Target: Transposase IS110-like N-terminal domain-containing protein, from Omnitrophica bacterium.

Target sequence: MAKNVYFVGIDIACDDFVASIYQSPKQSILTKEGIENTFDGFNVFIQWLKEHRLSKTNSIICMEATGVYNEAIAHYLVSRGFRVSIEPPLKVKRAFDPVGHKTDPVDSRQIAEYAYRYSDEL

Starting binder, the first template: DYYYLIFQLSRALFPEDKPDKKLKKLFEKFSKSDEDIVKYKFTFDDGKEYILKLNKKKNRAIIYQV

Modelled complex:
Amino acid sequence: MAKNVYFVGIDIACDDFVASIYQSPKQSILTKEGIENTFDGFNVFIQWLKEHRLSKTNSIICMEATGVYNEAIAHYLVSRGFRVSIEPPLKVKRAFDPVGHKTDPVDSRQIAEYAYRYSDEL
Amino acid sequence: DYYYLIFQLSRALFPEDKPDKKLKKLFEKFSKSDEDIVKYKFTFDDGKEYILKLNKKKNRAIIYQV
Repeated sequence: MAKNVYFVGIDIACDDFVASIYQSPKQSILTKEGIENTFDGFNVFIQWLKEHRLSKTNSIICMEATGVYNEAIAHYLVSRGFRVSIEPPLKVKRAFDPVGHKTDPVDSRQIAEYAYRYSDEL
Repeated sequence: DYYYLIFQLSRALFPEDKPDKKLKKLFEKFSKSDEDIVKYKFTFDDGKEYILKLNKKKNRAIIYQV
């Protein structure tokens, strides 16, 4: 099999986050909700990636540049050797809903799919 | 706007440091370059070298270990 890079999107809030793995080419998505935004939760997240055969070598972890809640997990993942991609919120939202009729935050599935679609530009 | 991106990244990568010096270096490096893609090599808290690759046109960044 050709080497694949898996894109993992993180939708992070104050107390917890949702993570989604985009599985090309079938465009299937695996999602885990309610991961604590703490060091214990970060370990749960990495273990979840391992359970789905993801590692720092075959994945890129993607999140939006929104507020301070990303700082701890971004630092942790970089310290563990993961590649971390930071995306602007407006571009991800426009890729899925360019009319802008919703004010809801972009979710982890959209972040993962955006990173996959535009991976040539990373 | 990549200005917010640099600010957010500086805080995430250098939370213990006084960001005025490192943030100024990052901002100057990226602001003064005419290139669409800019790379900044730095030593992280673990003592290892990393690259921050910024795409100014797409306002995207990726961080990876050398």

Every structure and every verdict on binding here is computed from modelled complexes; nothing has been measured.

## Variant 1: F44S and Y64W

What F44S and Y64W do together, basically, is reduce predicted binding, by a plain margin. The template is unchanged. Binder Phe44, on strand 1, packs on target His75, Val78 and Ser79; Ser44 keeps no lasting contact with any of them. Binder Trp64, on strand 3, still packs on target Arg83, as Tyr64 does. Nearby, binder Asp45 loses its hydrogen bond to His75, Tyr50 its bond to the backbone of Val78, and Ile63 its packing on Val78. A likely reason is that serine is too small and polar to replace the phenylalanine ring, though the pair is not separated here.

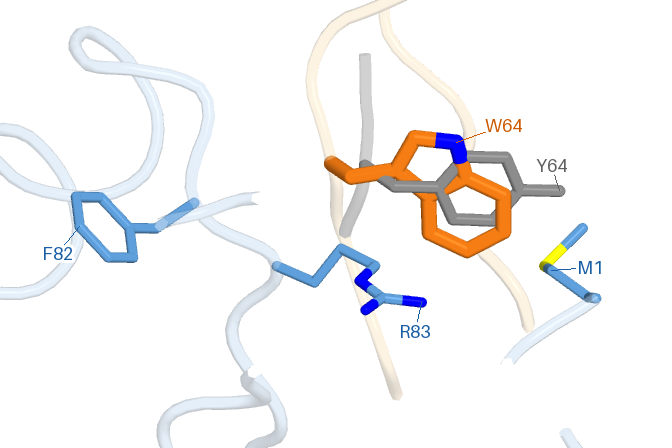
Close-up of Y64W, with the binder's old side chain in gray, the new one in orange, and target residues Met1, Phe82 and Arg83 in blue. Each close-up shows one of several predicted models, with close polar atoms joined by dashes; the text counts only contacts that most of the models share.

## Variant 2: A12E

Our model suggests that A12E hinders recognition of the target, plainly though not drastically. The template stays as it is. Binder Ala12 sits on helix 1 and packs on target Glu71. With Glu12 the placement is too uncertain for its contacts to be read. The substitution stands alone, so the loss belongs to it, and like charges offer a plausible reason: it sets a second acidic side chain near Glu71.

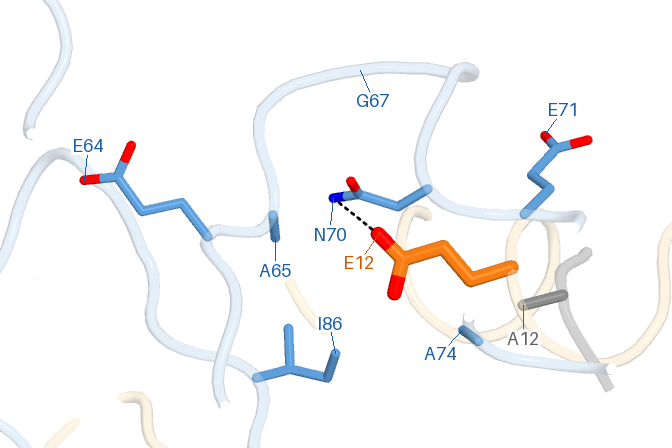
Close-up of A12E, showing target residues Glu64, Ala65, Gly67, Asn70, Glu71, Ala74 and Ile86.

## Variant 3: D46M

D46M, at the edge of the binder's binding region, is predicted to disfavor binding to the target, again by a plain margin. It is not carried forward. Binder Asp46 lies in a loop and only grazes target Ser79; Met46 holds no stable contact at all. The more visible change is next door, where binder Asp45 loses its hydrogen bond to target His75. That lost polar contact may account for part of the drop, but the direct contacts at position 46 say little.

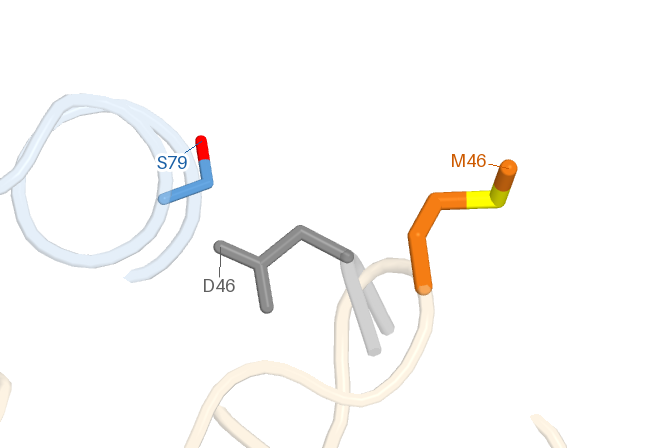
Close-up of D46M, with target residue Ser79 drawn.

## Variant 4: A12G and N59K

Should A12G and N59K be adopted, the target is expected to be held more weakly, and the template remains in place. On helix 1, binder Ala12 packs on target Glu71, while Gly12 makes only marginal contact with Glu71 and His75. On strand 3, binder Asn59 packs on target Pro88, and Lys59 merely skims it. Binder Leu13 gains packing on His75, but Gln8 loses its hydrogen bond to the backbone of Gly67, Pro15 its packing on His75, and Phe44 its packing on Val78. Glycine has no side chain to pack with, which probably contributes; how much each substitution costs is unresolved.

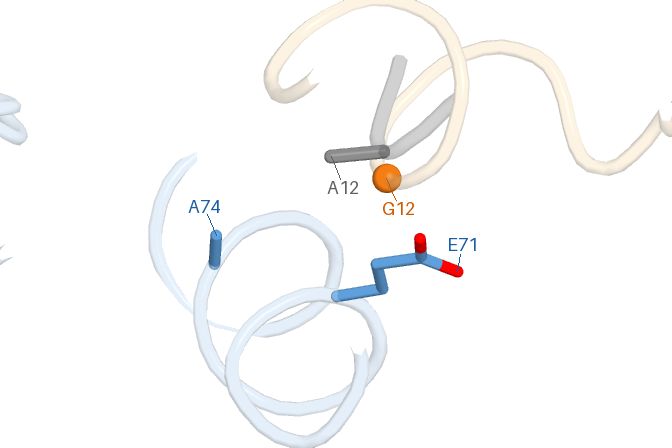
Close-up of A12G, with target residues Glu71 and Ala74 drawn.

## Variant 5: Y50M and K53R

Bottom line on Y50M with K53R: predicted binding essentially unaffected. With no advantage shown, neither is carried forward. Both positions are on strand 2 of the binder. Tyr50 packs on target Val78 and hydrogen-bonds to its backbone; Met50 cannot make that side-chain bond and has only slight contact with Val78. Arg53 keeps the bond that Lys53 makes to the backbone of target Leu122. Binder Lys48 also gains a hydrogen bond to the backbone of Ser79, which may offset the loss at position 50.

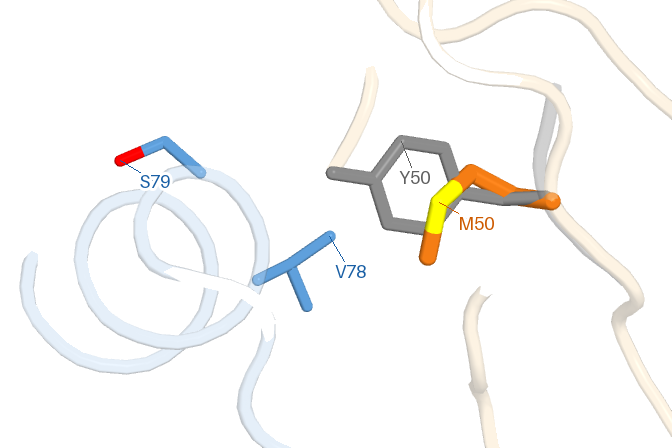
Close-up of Y50M, showing target residues Val78 and Ser79.

## Variant 6: P15K and A61F

What P15K and A61F do as a pair, basically, is reduce predicted binding by a large margin. The template holds. Binder Pro15, in a loop, packs on target His75. Binder Ala61, on strand 3, makes backbone hydrogen bonds with target Ser85 and Ile86. The modelled complex is too unsure to show what Lys15 or Phe61 touches. Phenylalanine is much bulkier than alanine, so crowding at the strand is a reasonable suspicion, but the pair leaves the blame unassigned.

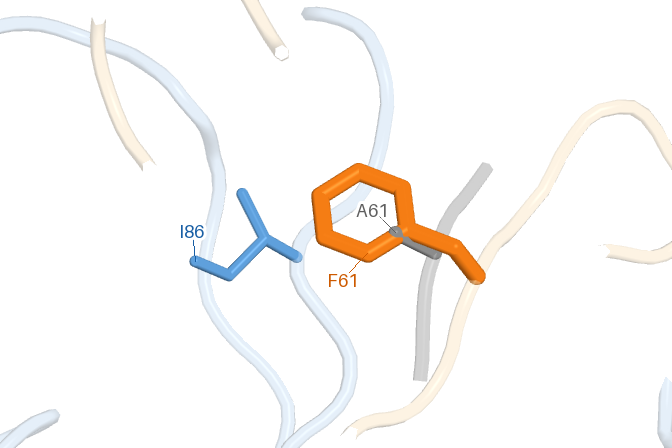
Close-up of A61F, with target residue Ile86 drawn.

## Variant 7: K53L and Y64F

Our model suggests that K53L and Y64F together strongly hinder recognition of the target, and the template is kept. Binder Lys53, on strand 2, hydrogen-bonds to the backbone of target Leu122, and binder Tyr64, on strand 3, packs on target Arg83. No trustworthy contacts can be read for either new residue. Leucine has no polar group in its side chain to replace the lysine's bond, which may be part of the cost; the share due to Y64F is unknown.

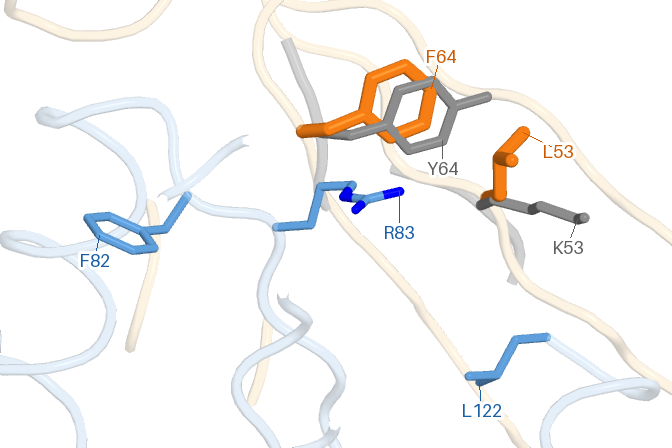
Close-up of Y64F and K53L, showing target residues Phe82, Arg83 and Leu122.

## Variant 8: A12N and I63W

A12N and I63W, both within the binding region of the binder, are predicted to disfavor binding to the target heavily. Neither is kept. Binder Ala12 packs on target Glu71 from helix 1. Binder Ile63, on strand 3, packs on target Val78 and pairs through its backbone with Val84. The model does not settle on a reliable arrangement for Asn12 or Trp63. Tryptophan is far larger than isoleucine and may not fit the same space, but this is inference, and the two effects are not separated.

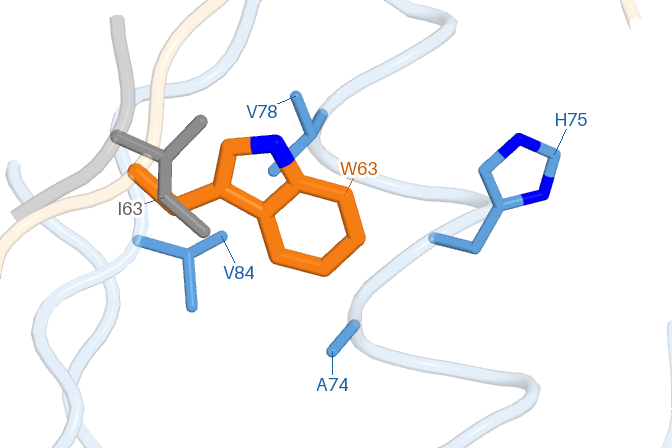
Close-up of I63W, with target residues Ala74, His75, Val78 and Val84 drawn.

## Variant 9: R60Q and A61F

Should R60Q and A61F be adopted, the target is expected to be held far more weakly, so the template carries on unaltered. Binder Arg60, on strand 3, forms a salt bridge with target Glu87, packs on Glu87, Tyr118 and Leu122, and hydrogen-bonds to the backbone of Tyr118. Its neighbor Ala61 makes backbone bonds to Ser85 and Ile86. The variant's own contacts are too poorly defined to compare. Glutamine is uncharged and cannot form the salt bridge, a likely penalty, while A61F brings the same added bulk as in variant 6.

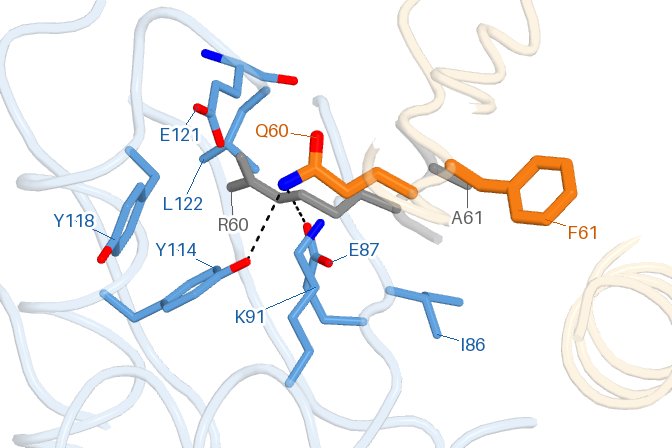
Close-up of R60Q and A61F, showing target residues Ile86, Glu87, Lys91, Tyr114, Tyr118, Glu121 and Leu122.

## Variant 10: I62L

Bottom line on I62L: improved predicted binding, by a large margin. Leu62 is carried forward in a new template. On strand 3, binder Ile62 packs on target Ile60 and Ser85; Leu62 packs on Ser85 only, and the neighboring Ala61 loses its backbone hydrogen bond to Ser85. The contact list therefore shrinks while the prediction improves, and the contacts do not explain why. The two side chains are equally greasy and similar in size, so only their shape differs.

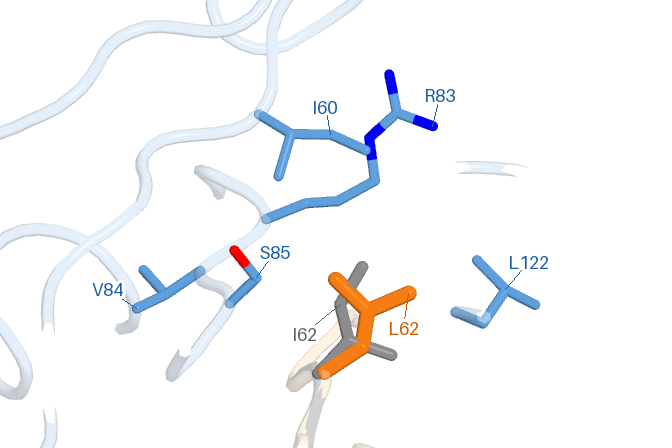
Close-up of I62L, with target residues Ile60, Arg83, Val84, Ser85 and Leu122 drawn.

## Variant 11: R11P and L62I

What R11P and L62I do together, basically, is reduce predicted binding by a large margin. The template keeps Arg11 and Leu62. Binder Arg11, on helix 1, packs on target Glu71 and forms a salt bridge with it; Pro11 still packs there but carries no charge to pair. Ile62, the starting residue restored, packs on target Ile60, Arg83 and Ser85, and Ala61 regains its backbone bond to Ser85. Elsewhere binder Ala12 loses Glu71, Pro15 loses His75 and Arg60 loses Pro88. Variant 10 suggests that L62I alone is costly, so the share owed to R11P stays open.

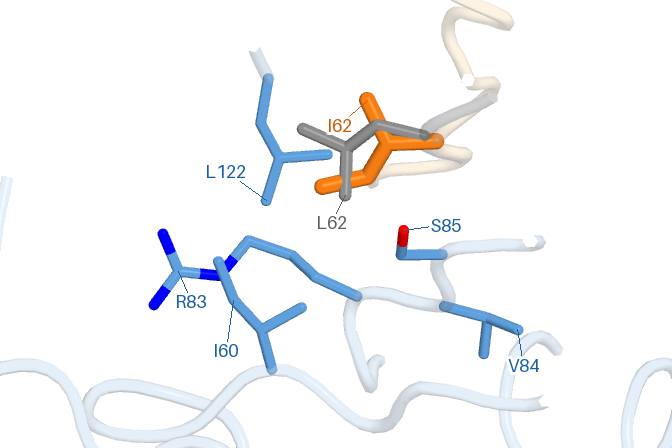
Close-up of L62I, showing target residues Ile60, Arg83, Val84, Ser85 and Leu122.

## Variant 12: N59I and R60F

Our model suggests that N59I and R60F together severely hinder recognition of the target, and neither enters the template. Binder Asn59, on strand 3, has only light contact with target Ile86, Glu87 and Pro88. Beside it, Arg60 holds its salt bridge with Glu87, packs on Pro88, Tyr118 and Leu122, and bonds to the backbone of Tyr118. What replaces these contacts cannot be read with confidence. Phenylalanine has no charge to offer Glu87, which probably matters, though N59I may contribute too.

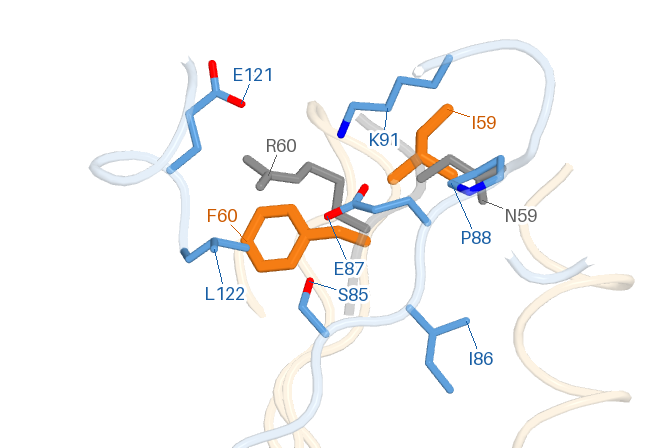
Close-up of R60F and N59I, with target residues Ser85, Ile86, Glu87, Pro88, Lys91, Glu121 and Leu122 drawn.

## Variant 13: R11T

R11T within the binding region of the binder is predicted to disfavor binding to the target, and by a large margin. Arg11 remains in the template. Thr11 still packs on target Glu71, but the salt bridge is gone, and binder Asp45 loses its hydrogen bond to target His75. Since this substitution is tested alone, the drop is its own. The missing positive charge opposite Glu71 is the simplest explanation.

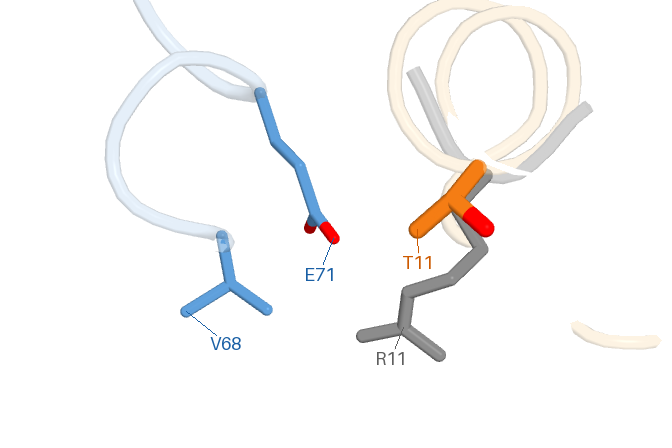
Close-up of R11T, showing target residues Val68 and Glu71.

## Variant 14: P15Q

Should P15Q be adopted, the target is expected to be held much more weakly; Pro15 stays in the template. Binder Pro15 packs on target His75 from its loop, whereas Gln15 finds no durable contact. Helix 1 changes its contacts too: Tyr2 gains Pro88, Ile6 gains Ile86 and Leu9 gains Glu71, while Leu5 loses Ile86, Gln8 its bond to the backbone of Gly67, and Arg11 its packing on Glu71. Exchanging a compact nonpolar residue for a polar one may weaken the hold on His75, and the new contacts do not make up for it.

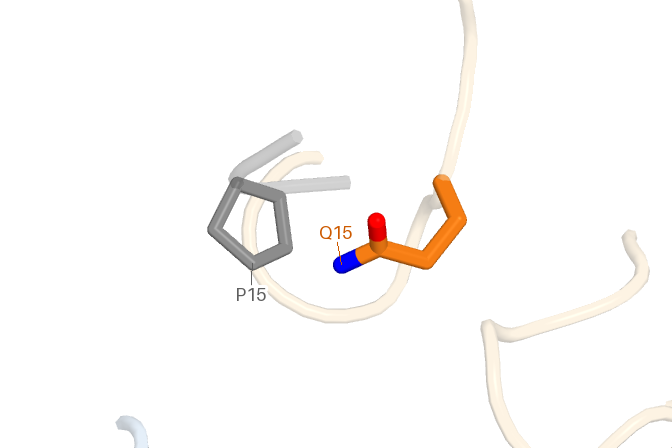
Close-up of P15Q, with the old binder laid onto the new pose and no target residue close enough to be drawn.

## Variant 15: A12G and F44Y

Bottom line on A12G with F44Y: much poorer predicted binding, and the template is retained. Binder Phe44 packs on target His75, Val78 and Ser79. Tyr44 packs on His75 and hydrogen-bonds to it, but no longer packs on the other two. Gly12 has only faint contact with Glu71 and His75. Binder Pro15 also loses its packing on His75, Asp45 its bond to His75, and Tyr50 its bond to the backbone of Val78. The added hydroxyl makes residue 44 more polar, which may suit Val78 poorly, but A12G could be responsible for much of the drop.

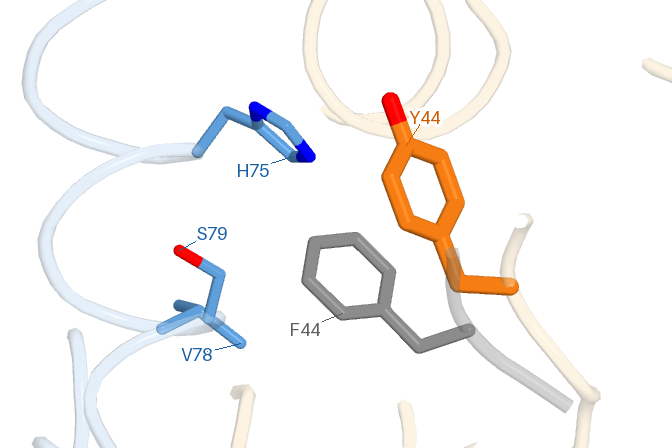
Close-up of F44Y, with target residues His75, Val78 and Ser79 drawn.

## Variant 16: Q8D and K58H

What Q8D and K58H do together, basically, is reduce predicted binding by a large margin. Gln8 and Lys58 remain. Binder Gln8, on helix 1, packs on target Ala65 and Gly67 and hydrogen-bonds to the backbone of Gly67; Asp8 has only a glancing contact with Glu71. Binder Lys58, in a loop, packs on target Glu121. His58 still does so, and adds a hydrogen bond to Glu121 and a backbone bond to Lys91. The losses thus cluster at position 8, where a shorter, acidic side chain near Glu71 is a likely handicap, although the pair is not separated.

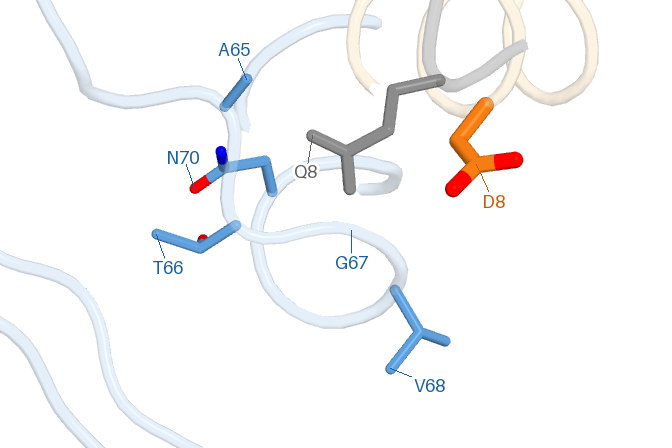
Close-up of Q8D, showing target residues Ala65, Thr66, Gly67, Val68 and Asn70.

## Variant 17: A12I and N59E

Our model suggests that A12I and N59E together enhance recognition of the target, by a plain margin. Both join Leu62 in the template. Binder Ile12 packs on target Glu71, Ala74 and Ile86, where Ala12 reaches only Glu71, and its backbone hydrogen-bonds to His75. Binder Glu59 trades light contact with Ile86, Glu87 and Pro88 for packing on Lys91. Binder Asn55 loses its bond to the backbone of Glu121. The larger nonpolar side chain at 12 and the opposite charges at 59 and Lys91 both make sense as reasons, but their shares are unknown.

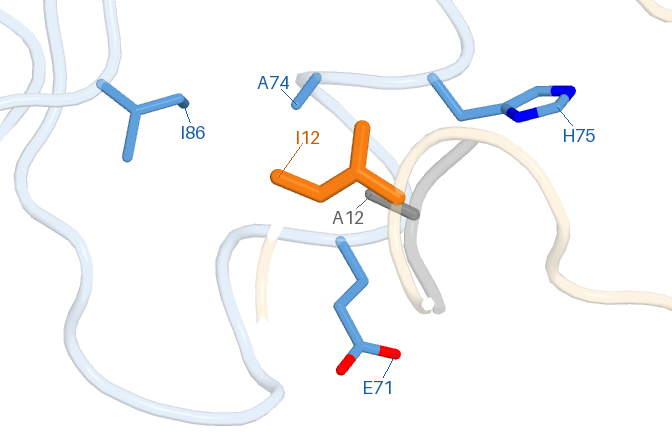
Close-up of A12I, with target residues Glu71, Ala74, His75 and Ile86 drawn.

## Variant 18: D20E and K25E

D20E and K25E, on helix 2 and away from the contact surface, are together predicted to favor binding to the target, by a plain margin. Both are carried forward. None of the four side chains involved, old or new, has a steady contact with the target. The one listed change is a loss: binder Arg11 no longer forms its salt bridge with target Glu71, though it still packs there. The contacts do not explain this gain.

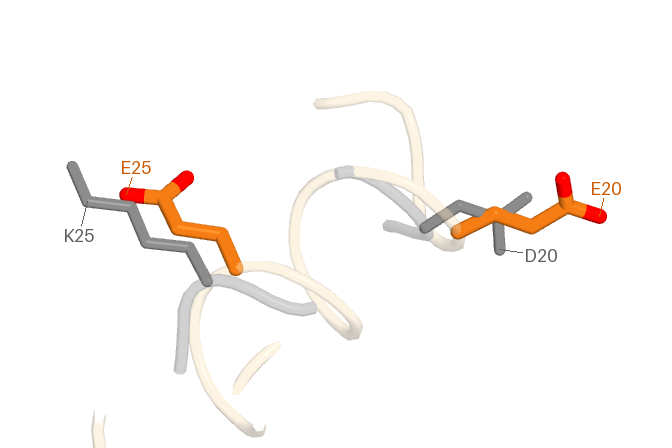
Close-up of D20E and K25E, with no target residue close enough to be drawn.

## The resulting template

The best design overall is the last template, which carries A12I, D20E, K25E, N59E and I62L. It is predicted to bind far better than the starting binder.

Final binder sequence: DYYYLIFQLSRILFPEDKPEKKLKELFEKFSKSDEDIVKYKFTFDDGKEYILKLNKKKERALIYQV

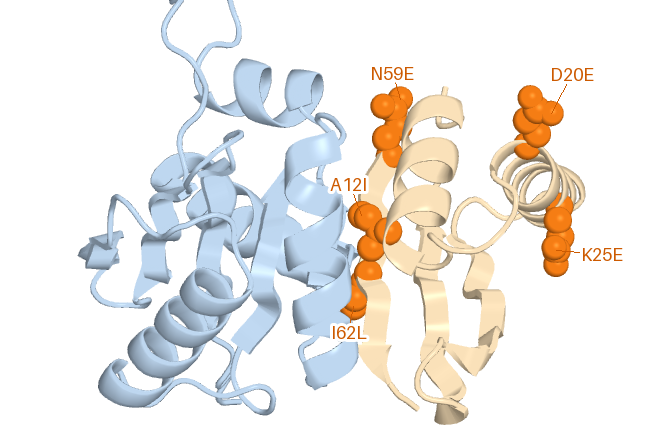
The whole final complex, with the target in pale blue, the binder in pale orange, and the side chains that differ from the start as orange spheres.

## What this target wants from a binder

The predictions favor a binder that lays helix 1 and strand 3 against the target, with strands 1 and 2 and the loops adding support.

On helix 1, position 12 favors a nonpolar side chain that can reach Glu71, Ala74 and Ile86. Isoleucine does best, though it arrives with N59E; glutamate alone does worse, and glycine and asparagine appear only in losing pairs. Position 11 favors arginine near Glu71: threonine alone is costly, even if the final model keeps the packing without the salt bridge. Gln8 looks worth keeping for its bonds to the loop at Thr66 and Gly67, and Pro15 for its packing on His75.

On strand 3, position 62 favors leucine over isoleucine, the clearest single gain, for reasons the contacts do not show. Arg60 appears valuable for Glu87 and Tyr118, and Ala61 is best left small, but both lessons come from paired substitutions. Glutamate at 59 suits Lys91, with the same caution.

Elsewhere, an aromatic, nonpolar Phe44 seems to suit His75, Val78 and Ser79, and Asp46 is better left alone. Strand 2 tolerates Y50M with K53R, so a basic residue at 53 appears sufficient to hold the backbone of Leu122.

What the predictions advise against is acidic side chains near Glu71, loss of positive charge opposite Glu71 or Glu87, and, more tentatively, large aromatics at positions 61 and 63. They also show that counting contacts is not enough: two of the gains come with fewer listed contacts, not more.